The surface this nanobody covers is a helix, the loop that follows it, and a neighbouring stretch rich in aspartates, all on a pyridoxamine 5'-phosphate oxidase family protein from Geodermatophilaceae. Every structure and outcome here is computed rather than measured, so the predicted effects on binding may be mistaken.

Target: MSEPNAPVGIMSEEECWERLRSTPIGRVAMSIGNEVEVFPVNYEVKEDAIFLRTAEGTKLFGIAIGRPVAMEIDDWDDVQGWSVIAKCTARMLDHEEEKREADGVSLQAWVPTRKNVIVKLTPTKVSGRVFTFGDEPEDPWQ

Starting nanobody: EVQLVESGGGLVQAGGSLRLSCVASGITVSGRRMAWYRQPPGNERDWVATIGKDYTLYADSVKGRFTVSRDNAKNTLYLQMNSLEPEDTATYYCWDVLRNIWGQGTLVTVSS

Numbering runs sequentially along each chain, not by an antibody scheme. Replacements are always in the binder, and each mutant is made from and compared with the incumbent, the best design so far.

We begin in CDR3 with p.Leu98Lys, at a leucine lying against the target's Asp75, Trp76, Asp77 and Gln80. The mutant underperforms in silico and has no reliable binding mode. Despite the nearby acids, this spot probably prefers a nonpolar side chain.

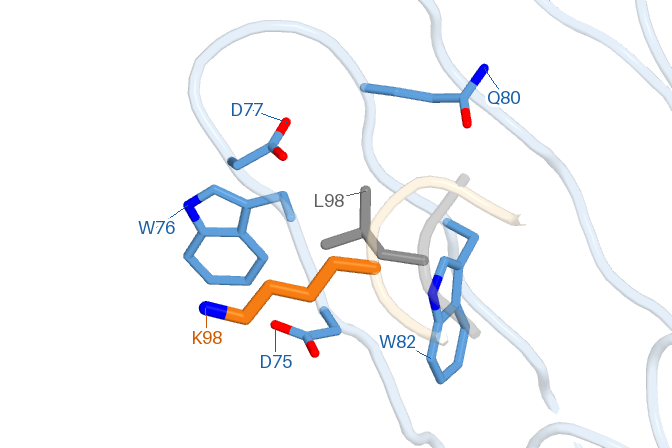
The p.Leu98Lys site beside target Asp75, Trp76 and Asp77, with the old side chain gray, the new one orange and target residues blue. The close-ups each come from a single predicted structure, whose polar contacts are dashed; a bond that most other predictions lack is treated as absent in the text.

In CDR1, p.Ala35Val enlarges a residue with no consistent target contact. The ranking hardly moves. Valine reaches the target's Ser22, as does binder Trp47, but binder Leu98 leaves target Asp75, so gains and losses may cancel.

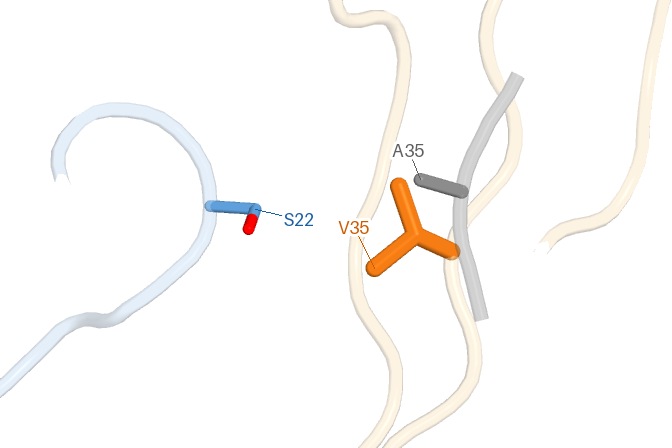
Close-up of p.Ala35Val with target Ser22.

The next mutant combines p.Val97Glu, p.Arg99Lys and p.Asn100Ala. The valine touches target Arg19 and Ser22, hydrogen-bonding to Arg19 through its backbone; the arginine pairs with target Asp77 and touches Val79; the asparagine hydrogen-bonds to target Glu15. It ranks far lower. No dependable pose emerges, and the blame cannot be divided.

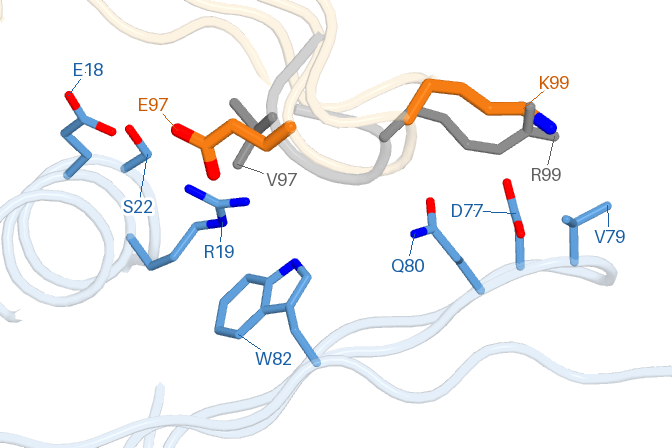
Overlay of p.Val97Glu and p.Arg99Lys on the incumbent's pose, near target Arg19, Ser22 and Asp77.

On its own, p.Arg99Ala removes that salt bridge to Asp77. The modelled interface holds steady. Alanine only grazes target Gln80, suggesting that the bridge is dispensable, perhaps because binder Arg32 also pairs with Asp77.

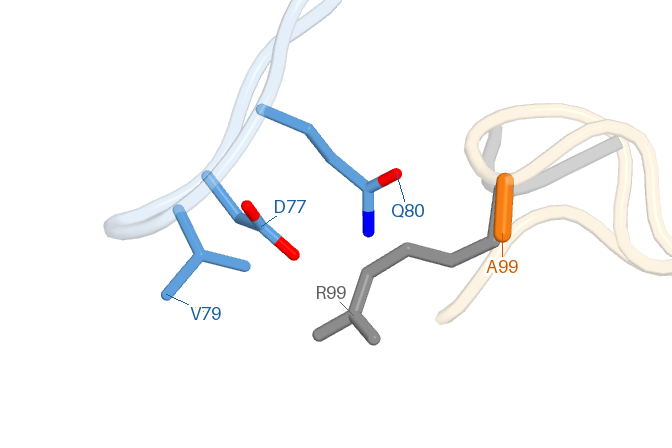
Close-up of p.Arg99Ala with target Asp77, Val79 and Gln80.

Together, p.Arg32Lys, p.Leu98Phe and p.Arg99Gln change both arginines that bridge to Asp77 and the leucine against Asp75 and Trp76. This mutant underperforms badly in silico, without a trustworthy pose. Disturbing both bridges while adding bulk may be too much.

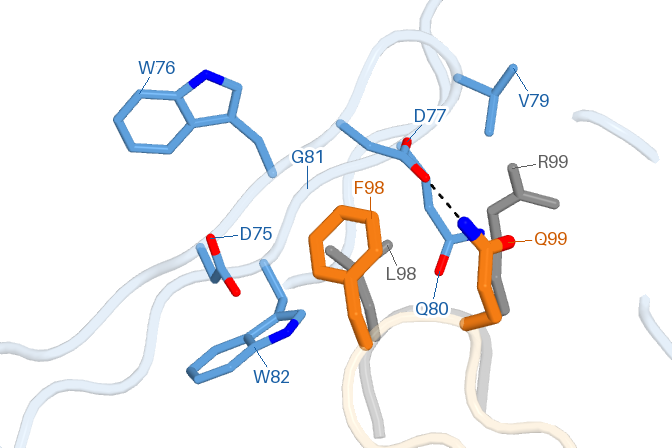
The p.Leu98Phe and p.Arg99Gln sites near target Trp76, Asp77 and Gln80.

In CDR2, p.Tyr55Phe takes the hydroxyl off a ring resting on target Pro24. The mutant ranks higher and becomes the incumbent. The ring keeps the same contact; plausibly a wholly nonpolar ring suits the setting better.

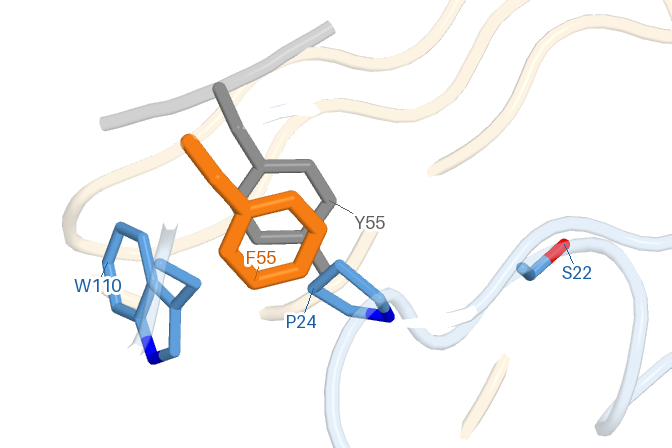
Close-up of p.Tyr55Phe with target Ser22, Pro24 and Trp110.

Next come p.Thr50Ile, p.Leu57Tyr and p.Val97Phe, whose original residues all touch target Ser22. Threonine hydrogen-bonds to it, leucine extends over Thr23 and Pro24, and valine's backbone holds Arg19. The modelled interface deteriorates sharply, and the pose becomes uncertain. Larger side chains converging on one serine probably crowd it.

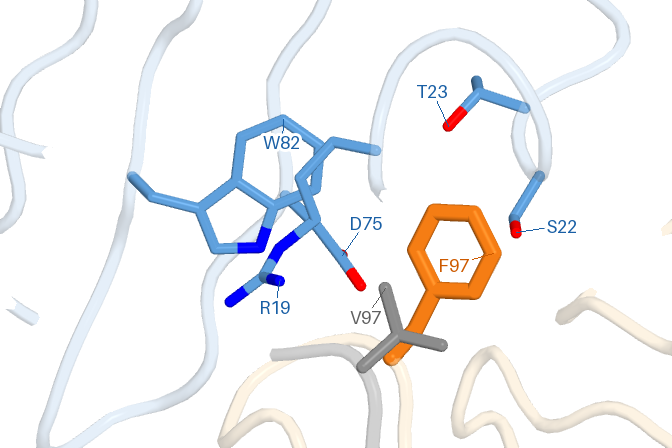
The p.Val97Phe site among target Arg19, Ser22 and Trp82.

With p.Arg33Lys, p.Phe55Tyr and p.Leu57Gly, the residues replaced are an arginine that hydrogen-bonds to target Thr23 and pairs with Asp75, the ring on Pro24, and the leucine along Ser22 to Pro24. The result ranks much lower and cannot be placed reliably, possibly because several holds on one loop weaken together.

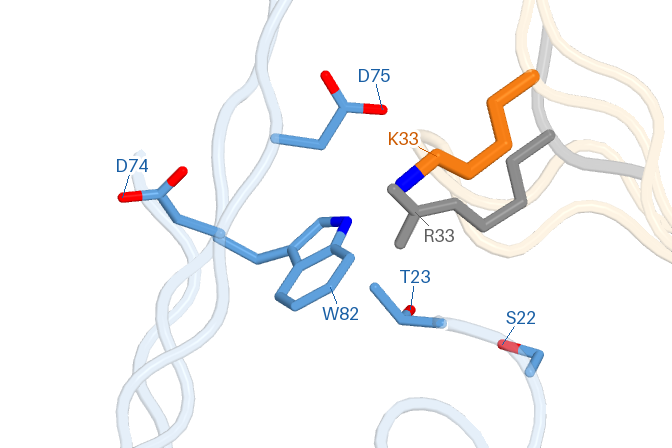
Close-up of p.Arg33Lys with target Ser22, Thr23 and Asp75.

Another mutant joins p.Arg32Lys, p.Ala35His and p.Asn100Asp, at residues that respectively pair with target Asp77, brush Ser22 and hydrogen-bond to Glu15. It underperforms heavily in silico, with no credible pose. Aspartate could repel Glu15 and histidine could crowd Ser22, though neither is tested alone.

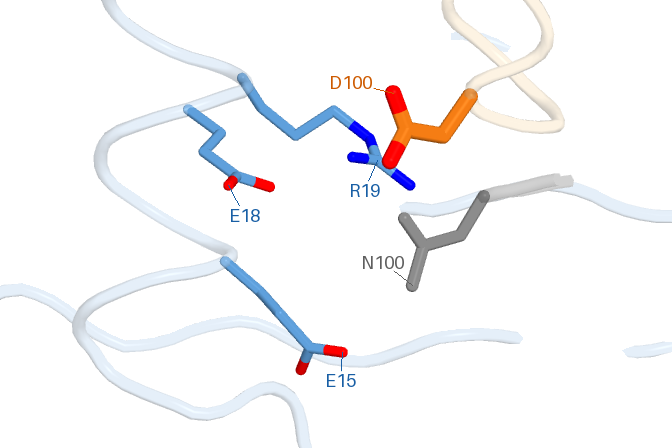
The p.Asn100Asp site beside target Glu15, Glu18 and Arg19.

The combination p.Thr28Ser, p.Phe55Tyr and p.Leu98Ile alters a threonine with no lasting contact, the ring on Pro24 and the leucine on the Asp75 stretch. Its rank is about level. Serine stays clear, tyrosine adds target Trp110, isoleucine gives up Gln80, and binder Arg33 loses its bond to Thr23. Small effects may offset one another.

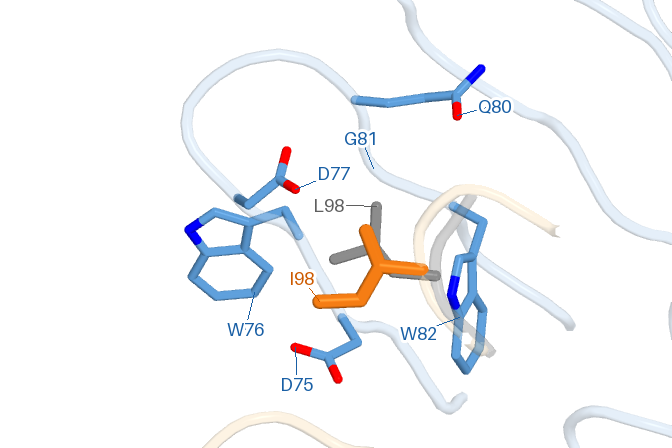
Close-up of p.Leu98Ile with target Asp75, Trp76 and Asp77.

Then p.Leu57Ser and p.Val97Asp put polar groups in place of the leucine on Ser22 to Pro24 and the valine on Arg19 and Ser22. The modelled interface improves, giving a new incumbent. Serine touches only Pro24. Aspartate keeps the backbone bond to Arg19 and meets target Trp82, although it sits near the like-charged Asp75. Binder Tyr37 and Arg33 gain hydrogen bonds to the backbone of target Glu18 and Asp74 respectively, while Thr50 loses its bond to Ser22. The binder seems to reseat itself, and the credit belongs to the pair.

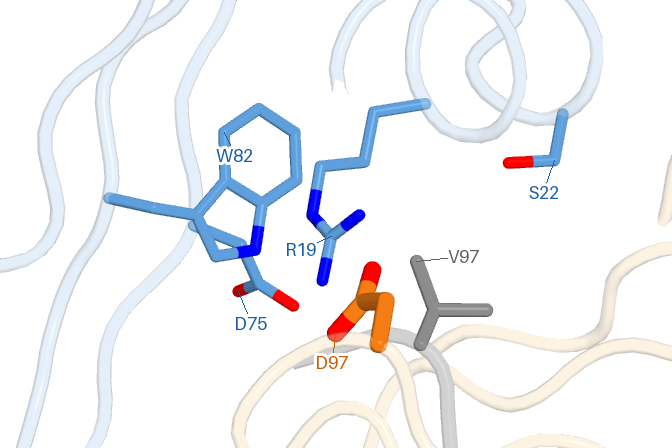
The p.Val97Asp site with target Arg19, Asp75 and Trp82.

On this background, p.Phe55Tyr and p.Leu98Ile revisit the ring on Pro24 and the leucine on Asp75 to Asp77. The mutant ranks lower. Isoleucine adds Gln80, but both newly gained backbone bonds disappear, as does the bridge from binder Arg33 to Asp75, which may explain the drop.

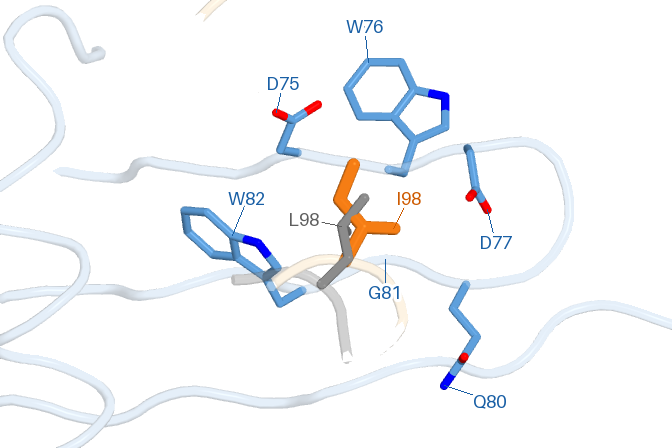
Close-up of p.Leu98Ile with target Asp75, Asp77 and Gln80.

The single replacement p.Ala35Pro affects the alanine that skims Ser22. The modelled interface deteriorates greatly. Proline lies against Ser22 and other contacts shift little, so they offer no explanation. Proline lacks a backbone NH and may disturb the binder's own strand.

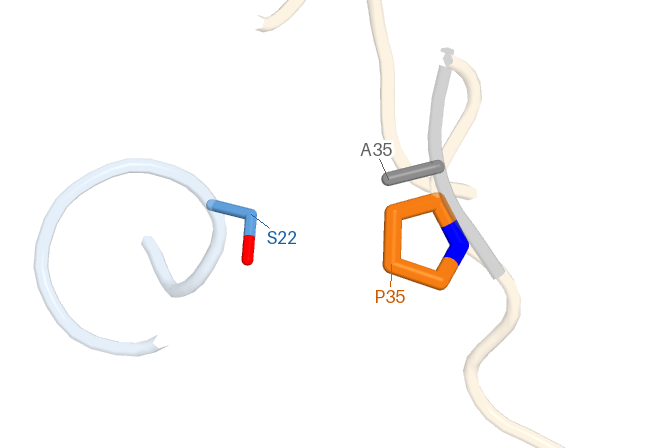
Close-up of p.Ala35Pro with target Ser22.

Next, p.Ala35His, p.Leu98Lys and p.Asn100Glu change that alanine, the leucine on Asp75 to Asp77, and the asparagine bonded to Glu15. This mutant ranks far lower and finds no convincing pose. The lysine was already unfavourable alone, and an acid facing Glu15 probably adds to the cost.

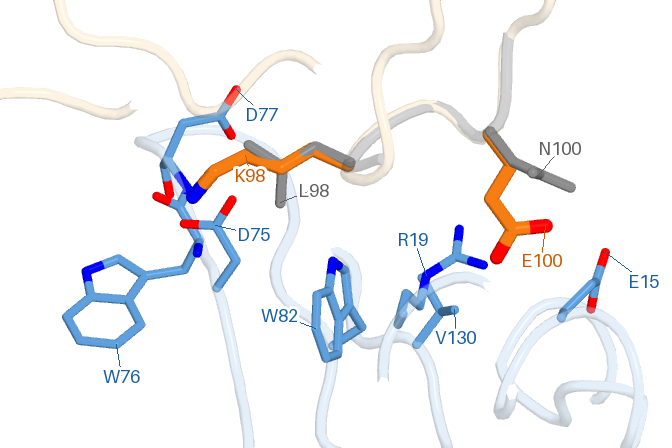
Overlay of p.Leu98Lys and p.Asn100Glu on the incumbent's pose, near target Glu15, Asp75 and Trp76.

With p.Phe55Leu, p.Leu98Phe and p.Arg99Gly, the ring on Pro24, the same leucine and the CDR3 bridge to Asp77 all change. The mutant underperforms by a wide margin in silico. Leu55 and Gly99 make no sustained contact, and Phe98 shifts from target Asp75 towards Gly81 and Trp82. Binder Asp97 gains a bridge to Arg19, but Arg32 loses its own, leaving Asp77 without either arginine, a plausible cost.

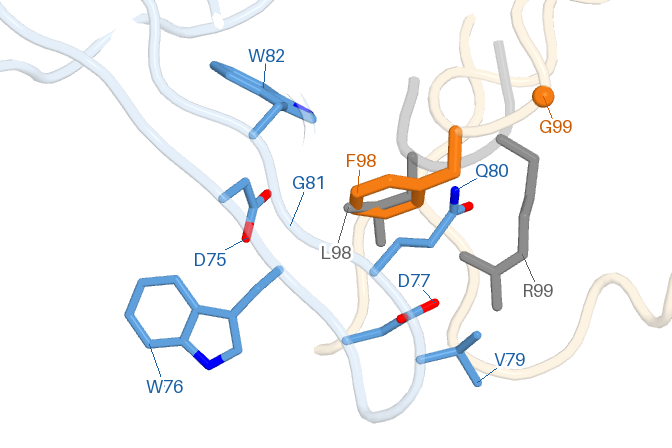
The p.Leu98Phe and p.Arg99Gly sites near target Asp77, Gln80 and Trp82.

Back in CDR1, p.Arg33Gln and p.Ala35Val replace the arginine bonded to target Asp74 and Asp75 and the alanine near Ser22. The rank falls. Glutamine merely touches Asp75, while valine meets Ser22. Losing the positive charge where binder Asp97 approaches Asp75 could be responsible.

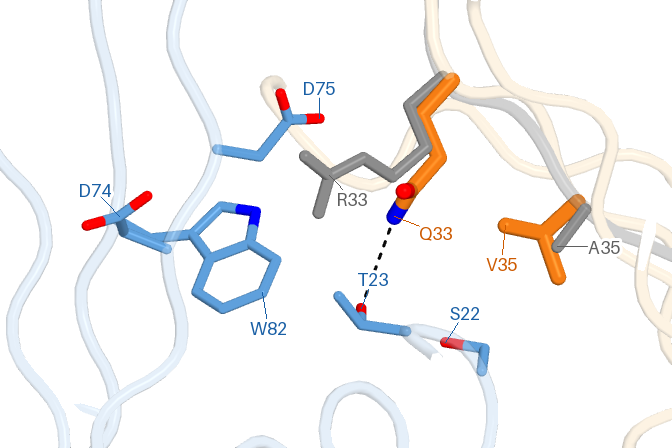
Close-up of p.Arg33Gln and p.Ala35Val with target Ser22, Asp74 and Asp75.

The following mutant takes p.Arg33Gln and p.Ala35Val again and adds p.Leu98Ile, at the leucine on Asp75 to Asp77. It outperforms the incumbent in silico and succeeds it. Gln33 now hydrogen-bonds to target Thr23, Val35 touches Ser22, Ile98 extends to Gln80, and Asp97 bonds to Trp82 through both backbone and side chain. Only the isoleucine separates this from the previous mutant, so it makes the difference here, perhaps by settling CDR3. Its earlier combinations brought no gain, so the benefit appears to depend on context.

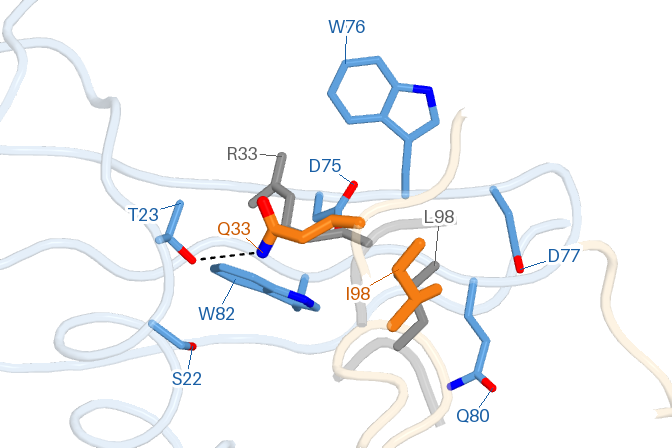
The p.Leu98Ile and p.Arg33Gln sites among target Thr23, Asp75, Gln80 and Trp82.

At the arginine that pairs with Asp77 and lies on Val79 and Gln80, p.Arg99Tyr introduces a ring. The mutant ranks much lower, and its placement is unreliable. Since alanine was tolerated on the starting design, the ring may fit poorly, or the arginine may matter more by now.

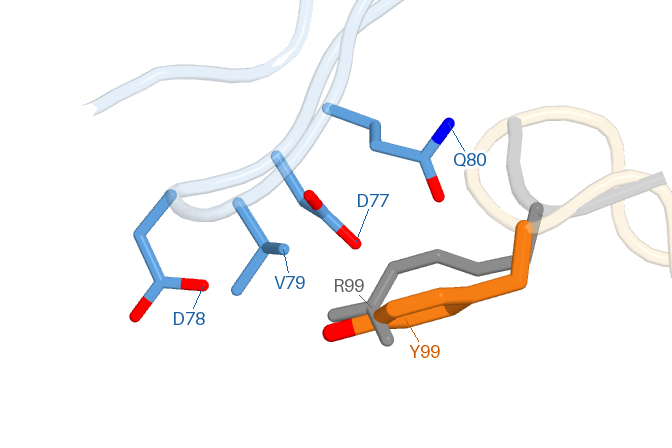
Overlay of p.Arg99Tyr on the incumbent's pose, near target Asp77, Val79 and Gln80.

The best design overall carries p.Arg33Gln, p.Ala35Val, p.Tyr55Phe, p.Leu57Ser, p.Val97Asp and p.Leu98Ile. It ranks far higher than the start, and its interface is predicted with confidence.

Final nanobody: EVQLVESGGGLVQAGGSLRLSCVASGITVSGRQMVWYRQPPGNERDWVATIGKDFTSYADSVKGRFTVSRDNAKNTLYLQMNSLEPEDTATYYCWDDIRNIWGQGTLVTVSS

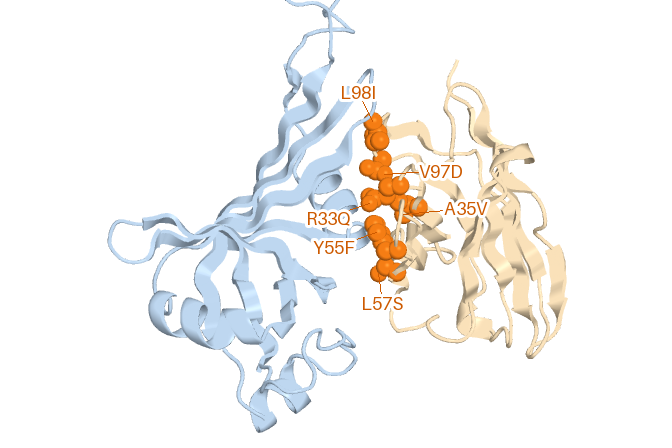
The whole final complex, with the target pale blue, the binder pale orange and side chains that differ from the start as orange spheres.

Against this target, the predictions favour a branched aliphatic residue at binder position 98, lying across the Asp75 stretch, and phenylalanine at 55 on target Pro24. Around target Ser22 and Thr23 they favour modest side chains: Ser57 with Asp97, which reaches target Arg19 and Trp82, and Gln33 with Val35, provided Ile98 accompanies them. Binder Tyr37, Trp95 and Asn100 hold the helix, and Arg32 and Arg99 pair with target Asp77, although Arg99 could be spared early on. The predictions disfavour lysine at 98, proline at 35 and tyrosine at 99. On weaker evidence from combined replacements, they also argue against bulk around Ser22, an acid facing Glu15, and giving up both arginines at Asp77.